# Engineering a nanobody against a Chloroflexota ester cyclase

The surface covered by this nanobody lay across two helical stretches and the adjoining loops of an ester cyclase from a Chloroflexota bacterium. It combined aromatic and small nonpolar side chains with an acidic edge. All structures and binding effects described here were computed, not measured.

The target sequence, possibly one domain of the protein, was: MDLFIRQLVDAWNSHDFDQITLLYDADYRGYDVALARPQQGIADLHYTLAVYWQAFPDLHFTAEQFVFDGEQLALFWRATGTHRGTFLHIPATGHTIEVHGAAHHRLRNRKIVQSLYVWDTAGLLRSLKLLPELST

The starting nanobody, a VHH of 118 residues, was: QVQLQESGGGLVQAGGSLRLSCAASGTSSSFPRMGWYRQAPGKEREFVATIYYLGGTNYADSVKGRFTISRDNAKNTVYLQMNSLKPEDTAVYYCAVSSSSRGPMRYWGQGTQVTVSS

The two are predicted to dock like this:
Amino acid sequence: MDLFIRQLVDAWNSHDFDQITLLYDADYRGYDVALARPQQGIADLHYTLAVYWQAFPDLHFTAEQFVFDGEQLALFWRATGTHRGTFLHIPATGHTIEVHGAAHHRLRNRKIVQSLYVWDTAGLLRSLKLLPELST
Amino acid sequence: QVQLQESGGGLVQAGGSLRLSCAASGTSSSFPRMGWYRQAPGKEREFVATIYYLGGTNYADSVKGRFTISRDNAKNTVYLQMNSLKPEDTAVYYCAVSSSSRGPMRYWGQGTQVTVSS
């Protein structure tokens, strides 16, 4: 696995603002399909991380597939966690989650300057028992 | 290099109030956790309160309902409002912060003395 990808996943799993910030450009812009507003700069990155970490204190990412040319990274991941805090106005349910997603990152000088996160929000809500499974 | 500066300690009568402040400097980084601990003479340091980046709080049972922790993320500052003070609250109060949302606190202040007289 490319050294940068390992560093990124380790930083995400550290739940540590400093470790994550080392890998992001000061002019970072982030887009997450689950969130209404894009992230502008490091302060918004930290806010977004706090939203997820508050809800899932044990949130853990595993890299499954990637395409990386040094400038752009497409990273396919699996995330696990336990819903122990409020998530976007949803009180803690105690349920575990396992969801898949992908991120596209654009790099500049080995730092992420732009990200798009696309992940199975509906699967998360089904895991929390807030959406029904489709009938068979 | 993170530096923590506590202020607001002092001598107060039982039933009184004090407000502690602690500003972090030497970094532009944010802290997912900030908190207060205290150590009375002859005792081990004990947890008082923590506050998370989004405002979630946790308190020791001995201070619940009397103490309120708050933070100002723009100033990297954490506060402890202490009301209805008792002689058993007498201790050196330490500010602590971490760059991680879990695990032990990383940075500690020098402490500020709080003395509650009967």
């Amino acid at each position: 696995m490319d050294l940068f990808i390992r560093q990124l996943v380790d930083a995400w799993n550290s739940h540590d603002f400093d470790q994550i910030t080392l890998l992001y450009d000061a002019d970072y812009r982030g887009y997450d399909v689950a969130l209404a507003r894009p992230q502008q700069g490091i302060a918004d990155l930290h806010y977004t991380l706090a939203v997820y970490w508050q809800a899932f204190p044990d949130l853990h990412f595993t890299a499954e597939q990637f395409v990386f040319d040094g400038e752009q990274l497409a990273l396919f991941w699996r995330a696990t966690g336990t819903h122990r805090g409020t998530f976007l106005h949803i009180p803690a349910t105690g349920h575990t989650i396992e969801v898949h997603g992908a991120a596209h990152h654009r790099l500049r000088n080995r730092k992420i300057v732009q990200s798009l996160y696309v992940w199975d929000t509906a699967g998360l809500l089904r895991s929390l028992k807030l959406l029904p499974e489709l009938s068979t | 290099q993170v530096q923590l500066q506590e202020s607001g300690g002092g001598l107060v009568q039982a039933g009184g109030s004090l407000r502690l402040s602690c500003a972090a400097s030497g970094t532009s980084s944010s802290f997912p956790r900030m908190g207060w601990y205290r150590q009375a003479p002859g005792k081990e340091r004990e947890f008082v309160a923590t506050i998370y980046y989004l405002g979630g709080t946790n308190y020791a049972d001995s201070v619940k309902g009397r103490f309120t922790i708050s933070r100002d993320n723009a100033k990297n500052t954490v506060y402890l409002q202490m009301n209805s003070l008792k002689p058993e609250d007498t201790a050196v109060y330490y500010c602590a912060v971490s760059s991680s949302s879990r695990g032990p606190m990383r940075y500690w202040g020098q402490g500020t003395q709080v003395t509650v007289s009967s």

Residues are numbered sequentially along each chain, not by an antibody scheme. At the start, the binder's CDR1 lay against target Phe17, Asp18 and His46. CDR2 covered Phe17 and the helical face bearing Tyr47, Ala50, Val51 and Gln54, while CDR3 ran along His15 to Asp18. Each mutant was made from, and compared with, the best design so far, called the template. All changes were in the binder.

## 1. p.Ser100Ala

In the computational screen, p.Ser100Ala was predicted to leave binding about unchanged. Ser100 in CDR3 had packed against target Asp16 and hydrogen-bonded to the backbone of His15. Alanine kept the packing but lost the bond, which suggested that the hydroxyl contributed little. The template was retained.

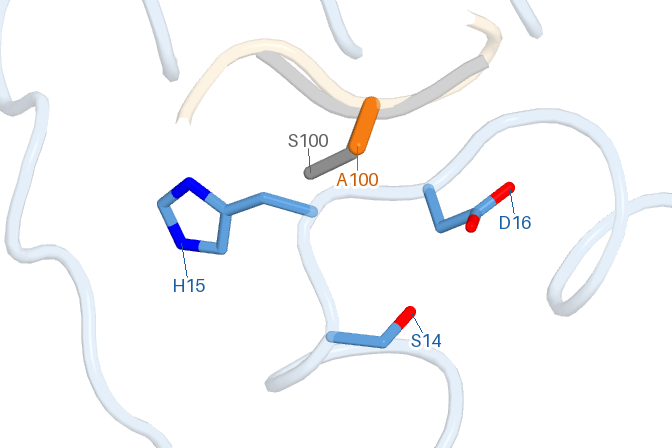
The p.Ser100Ala change is shown near target Ser14, His15 and Asp16, with the old side chain gray, the new one orange and target residues blue. In every panel, a dashed line is a polar contact in that particular model; the description keeps to bonds found in a majority of the models.

## 2. p.Tyr53Phe + p.Ser100Thr

Relative to the template, p.Tyr53Phe + p.Ser100Thr greatly weakened the predicted association. Tyr53 in CDR2 had rested on target Phe17, Tyr47 and Ala50, and Ser100 on Asp16. The mutant removed the tyrosine hydroxyl and added a branch at position 100. It could not be placed reliably on the target, and neither change could be blamed individually. The pair was discarded.

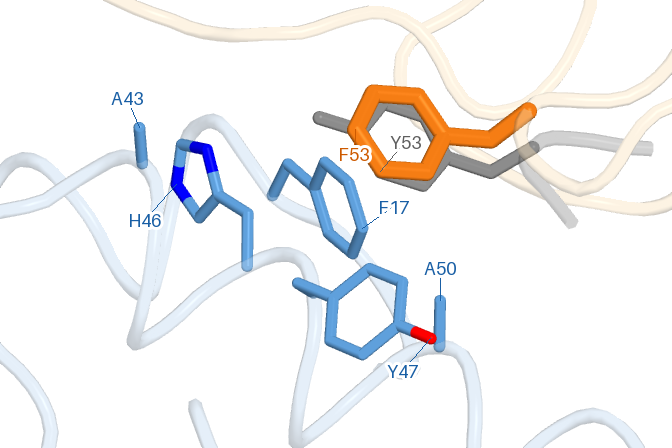
The p.Tyr53Phe change is shown with target Phe17, His46, Tyr47 and Ala50.

## 3. p.Tyr53Lys + p.Ser99Phe

With p.Tyr53Lys + p.Ser99Phe, binding was expected to fall far below that of the template. Ser99 in CDR3 had hydrogen-bonded to target Asp16, paired its backbone with that of Phe17 and packed against Asp18. Phenylalanine put a bulky ring at this polar site, while lysine replaced the Tyr53 ring with a flexible, charged chain. Either might have been disruptive. No dependable binding geometry emerged, and the template stood.

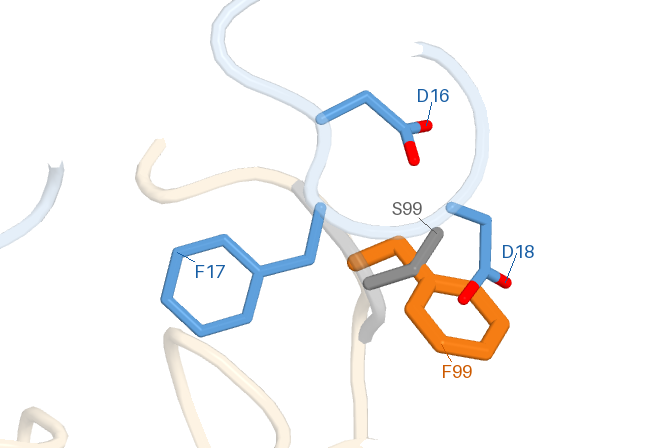
The p.Ser99Phe change, laid onto the earlier design's pose, is shown beside target Asp16, Phe17 and Asp18.

## 4. p.Gly56Ile

For p.Gly56Ile, the prediction was that binding went down. Gly56 in CDR2 had no lasting contact with the target, and the mutant's placement was uncertain, so contacts did not explain the loss. Glycine permits backbone angles that isoleucine resists, and the loop may have needed that freedom. Glycine was kept.

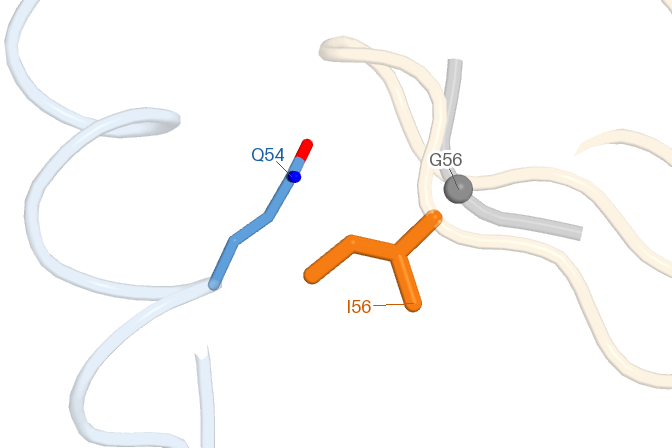
The p.Gly56Ile change is shown with target Gln54.

## 5. p.Ser101Val

Placed in the template, p.Ser101Val seemed highly unfavorable to predicted binding. Ser101 in CDR3 had formed a main-chain hydrogen bond with the backbone of target His15. Valine could in principle do the same, but the mutant had no well-defined position on the target. Branching at the beta carbon, immediately beside the backbone, may have disturbed the loop. The change was dropped.

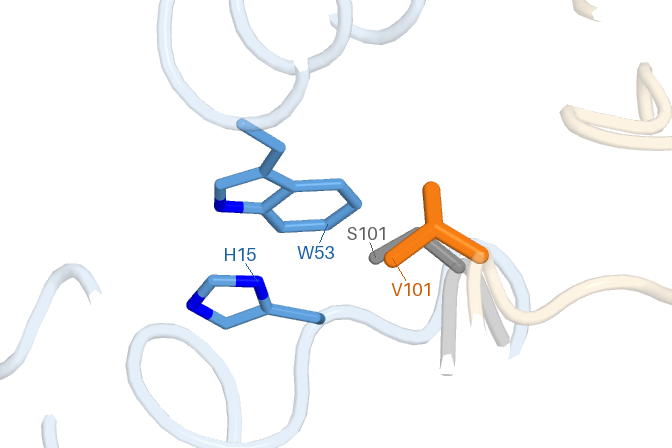
The p.Ser101Val change is shown near target His15 and Trp53.

## 6. p.Ser100His

The screen predicted that p.Ser100His would sharply weaken binding. Serine's contacts with target His15 and Asp16 gave way to a complex that could not be modelled with confidence. Because alanine had been tolerated here, the size of the histidine ring was a likelier cause than the missing hydroxyl. The template remained as it was.

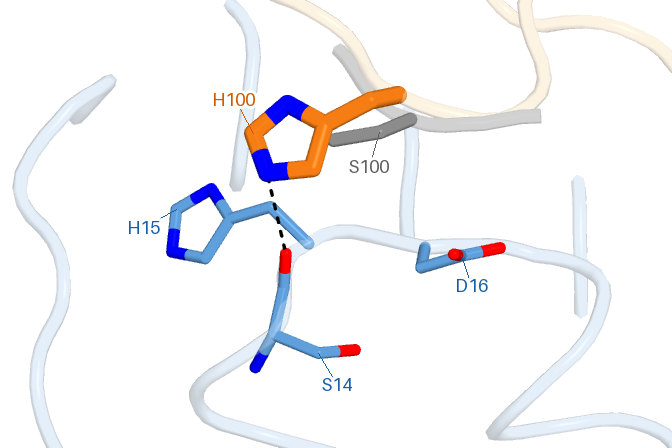
The p.Ser100His change is shown beside target Ser14, His15 and Asp16.

## 7. p.Ser29Tyr

Compared with the template, p.Ser29Tyr strengthened the modelled association. Ser29 in CDR1 had offered only a hydrogen bond to target Asp18. Tyrosine also bonded to Asp18, and additionally packed against Phe17, Asp18 and His46. Elsewhere, binder Arg106 gained a salt bridge to Asp18, while Ser30 stopped packing on Phe17. A ring with a polar tip plausibly suited this boundary between aromatic and acidic residues. This mutant became the template.

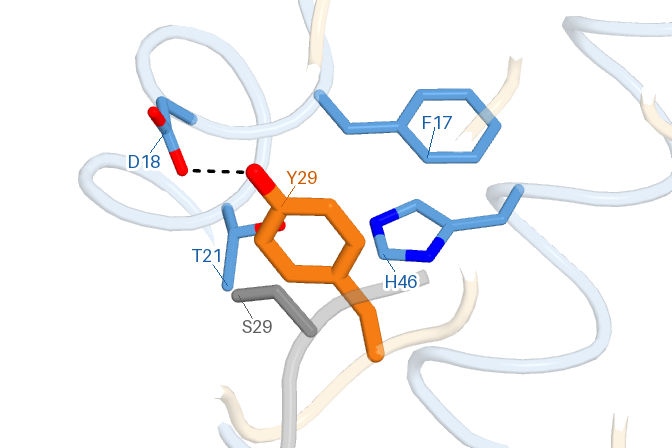
The p.Ser29Tyr change is shown among target Phe17, Asp18, Thr21 and His46.

## 8. p.Tyr29Leu

Once p.Tyr29Leu was introduced, binding was expected to decrease steeply. Tyr29 had engaged target Phe17, Asp18 and His46, whereas leucine held no persistent contact, although binder Ser30 returned to Phe17. Hydrophobicity alone was apparently insufficient: leucine lacked both the flat ring of tyrosine and the hydroxyl that tyrosine shared with serine. Tyr29 stayed.

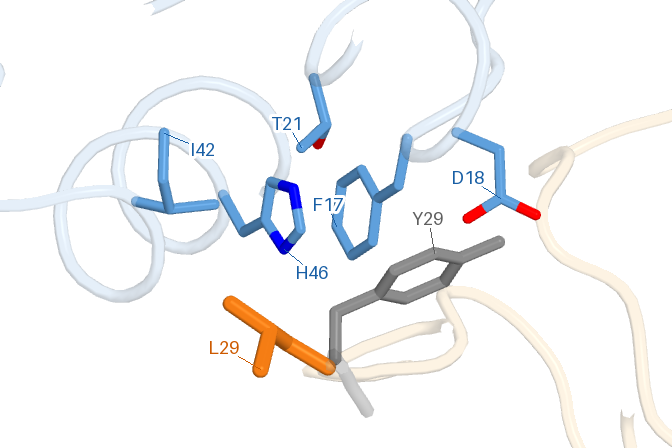
The p.Tyr29Leu change is shown near target Phe17, Asp18, Ile42 and His46.

## 9. p.Pro32Ala + p.Ser100Ala

The computed call for p.Pro32Ala + p.Ser100Ala was that binding went up. Ala32 in CDR1 packed on target Phe17, as proline had, and Ala100 again kept Asp16 while giving up the bond to His15. Binder Ser30 regained Phe17, but Tyr29 lost its packing on His46, and both Tyr29 and Ser99 lost hydrogen bonds to Asp18.

These contacts did not readily explain the gain. The earlier neutrality of p.Ser100Ala hinted that removing proline's constraint helped CDR1 settle, but that comparison used a different template, and p.Pro32Ala was never tried alone. Both changes were carried forward.

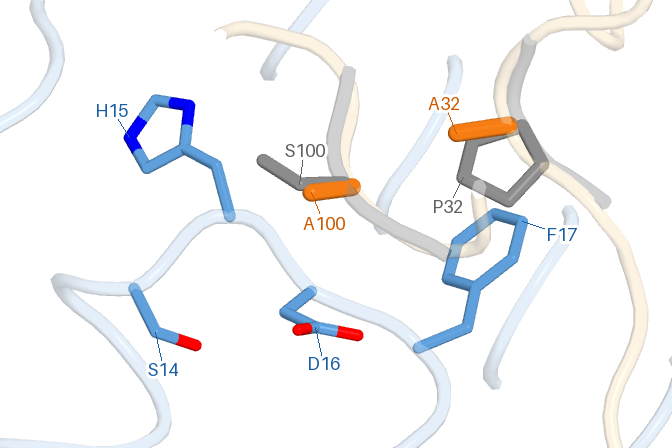
The p.Pro32Ala + p.Ser100Ala changes are shown with target His15, Asp16 and Phe17.

## 10. p.Ser101Arg

In the model, p.Ser101Arg appeared favorable to binding. Arginine preserved serine's backbone hydrogen bond with target His15 and added packing against His15 and Trp53, although binder Arg106 lost its salt bridge to Asp18. Unlike valine, arginine is slender near the backbone and long enough to lay its flat guanidinium group against aromatic rings, which could account for their opposite outcomes. The template now included Arg101.

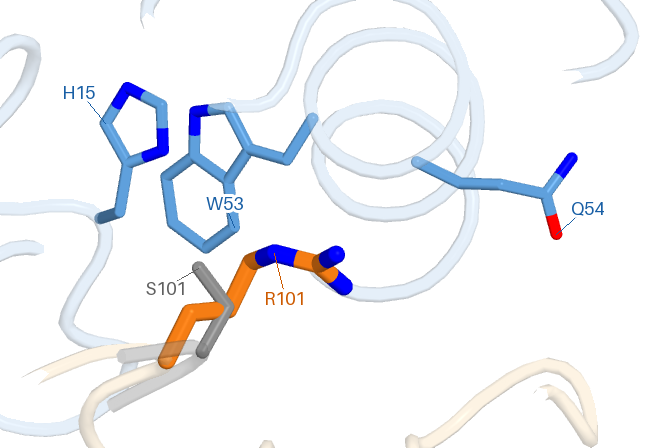
The p.Ser101Arg change is shown beside target His15, Trp53 and Gln54.

## 11. p.Arg102Tyr

By computation, p.Arg102Tyr left binding essentially unchanged. In this template, Arg102 in CDR3 only grazed target His15 and Pro57. Tyrosine packed on His15 and hydrogen-bonded to the backbone of Pro57. Binder Ser99 regained its bond to Asp18, and Tyr29 shifted from Phe17 and Asp18 toward Ile42 and His46. The new contacts brought no evident net benefit, so Arg102 was retained.

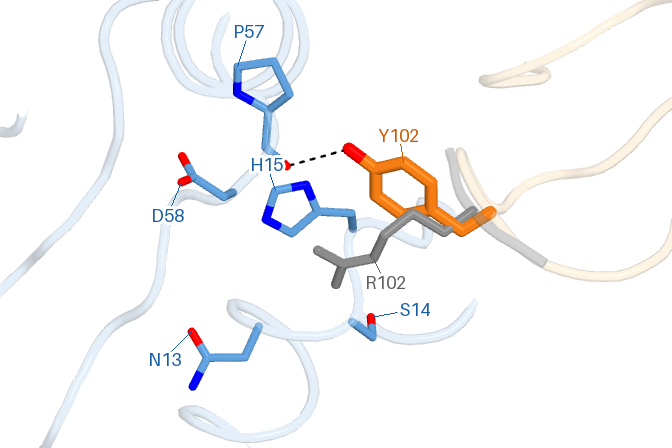
The p.Arg102Tyr change is shown near target Asn13, His15 and Pro57.

## 12. p.Phe31Val + p.Ser99Asn

Against the template, p.Phe31Val + p.Ser99Asn scarcely altered the predicted association. Position 31 in CDR1 only brushed target Phe17 with either side chain. Asn99 kept the backbone bond to Phe17 and the packing on Asp18, added packing on Phe17, and hydrogen-bonded to Asp18 instead of Asp16. Binder Tyr29 moved from Phe17 and Asp18 to Ile42, Ala43 and His46, and Ser30 left Phe17. A compact polar residue thus seemed acceptable at 99, at least alongside Val31. Neither change was adopted.

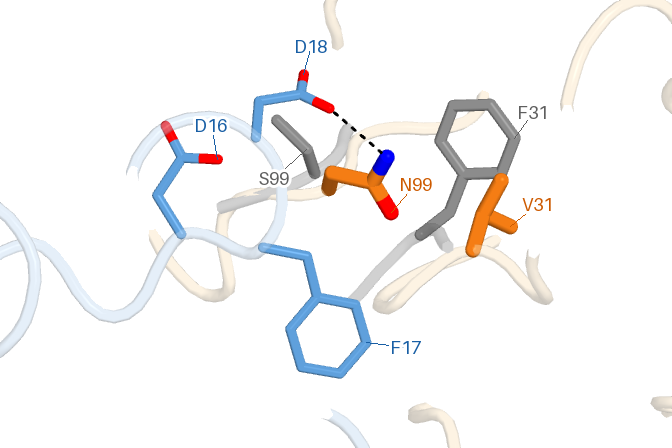
The p.Phe31Val + p.Ser99Asn changes are shown with target Asp16, Phe17 and Asp18.

## 13. p.Ala32Gly + p.Tyr53Asn

For the p.Ala32Gly + p.Tyr53Asn mutant, binding was expected to drop well below the template's. Gly32 made only glancing contact with target Phe17, where alanine had packed. Asn53 still reached Phe17 and Ala50 but lost Tyr47. Binder Tyr29 exchanged Phe17 and Asp18 for Ile42 and His46, Ser30 left Phe17, and Ser99 gained a bond to Asp18. Thinner coverage of the aromatic patch probably mattered, although the two changes could not be separated. Both were rejected.

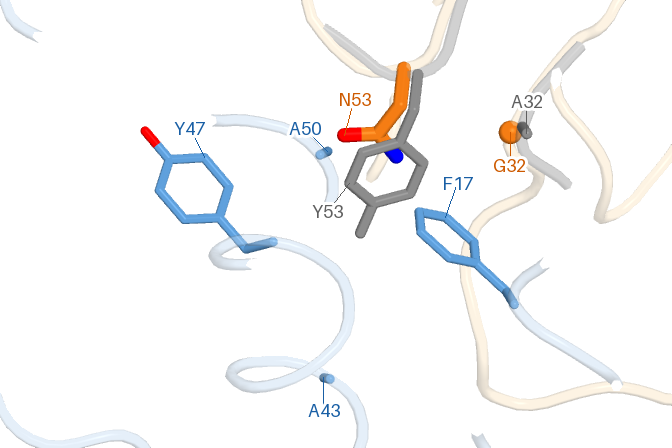
The p.Ala32Gly + p.Tyr53Asn changes are shown near target Phe17, Tyr47 and Ala50.

## 14. p.Phe31Ile + p.Ser99Lys

The prediction for p.Phe31Ile + p.Ser99Lys was that binding went far down. Phe31 had been marginal to the interface, whereas Ser99 had sat closely against target Asp16, Phe17 and Asp18. The mutant yielded no trustworthy arrangement. Lysine's charge complemented the aspartates, but its length may not have fitted, and an effect of Ile31 could not be excluded. The template was kept.

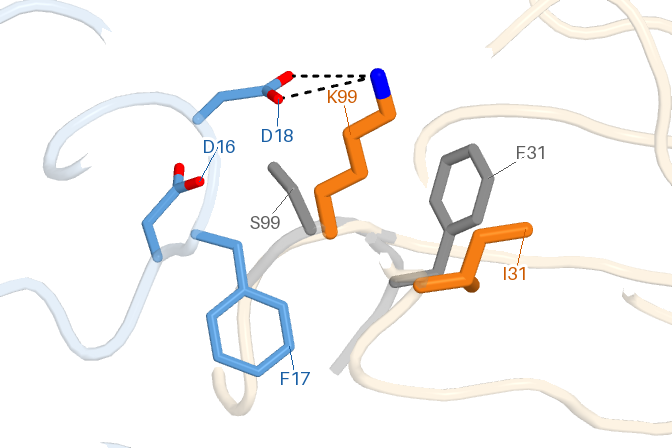
The p.Phe31Ile + p.Ser99Lys changes are shown beside target Asp16, Phe17 and Asp18.

## 15. p.Ser99Trp

On this template, p.Ser99Trp seemed strongly unfavorable to modelled binding. Serine had hydrogen-bonded to target Asp16 and the backbone of Phe17, but with tryptophan no reliable complex was obtained. This single change supported the inference that position 99 had little room, consistent with the paired mutants carrying phenylalanine, lysine and asparagine. Ser99 was retained.

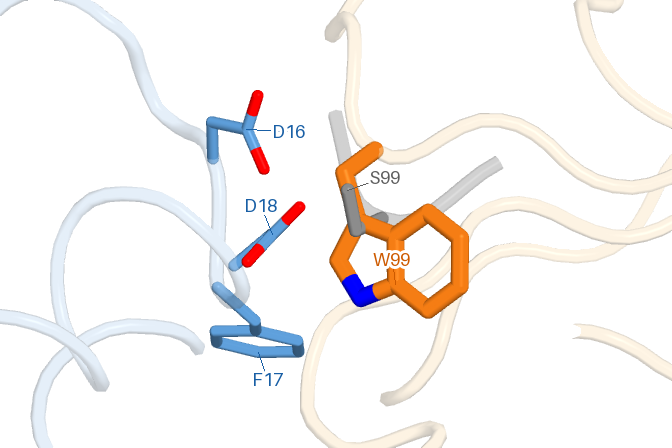
The p.Ser99Trp change, laid onto the earlier design's pose, is shown with target Asp16, Phe17 and Asp18.

## The final design

The best design was mutant 10, which carried p.Ser29Tyr + p.Pro32Ala + p.Ser100Ala + p.Ser101Arg. It was predicted to bind far better than the starting nanobody, and its interface was modelled with confidence.

Its sequence was: QVQLQESGGGLVQAGGSLRLSCAASGTSYSFARMGWYRQAPGKEREFVATIYYLGGTNYADSVKGRFTISRDNAKNTVYLQMNSLKPEDTAVYYCAVSSARRGPMRYWGQGTQVTVSS

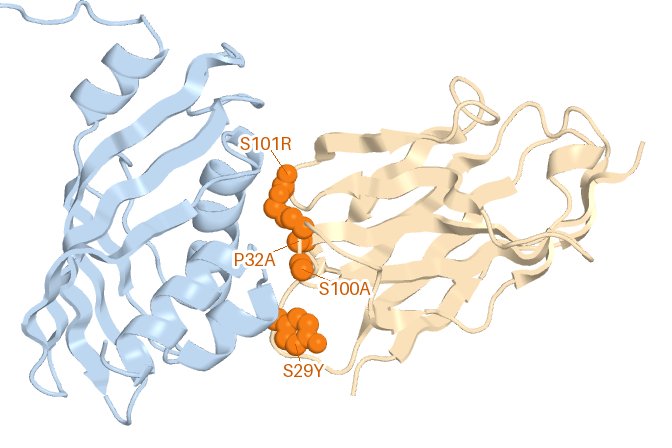
The whole final complex is shown with the target pale blue, the binder pale orange and the side chains that differ from the start as orange spheres.

## What the predictions favored

The predictions favored close coverage of target Phe17, on which binder Tyr29, Ser30, Ala32 and Tyr53 all packed. At position 29, tyrosine, which finally also rested on Asp18 and Thr21, was preferred to serine or leucine. Binder Tyr53 and Leu54 covered the helical face around target Tyr47 and Ala50. Every mutant that replaced Tyr53 fared badly, though each carried a second change, and Leu54 was never varied.

Along target His15 to Asp18, the favored CDR3 kept its backbone hydrogen bonds at positions 99 and 101, with Arg106 forming a salt bridge to Asp16. It had a compact polar residue at 99, a small one at 100, and a long arginine at 101 that reached His15 and Trp53. Position 102 accepted either arginine or tyrosine. The predictions argued against bulk at 99 or 100, beta-branched valine at 101, and isoleucine in place of Gly56.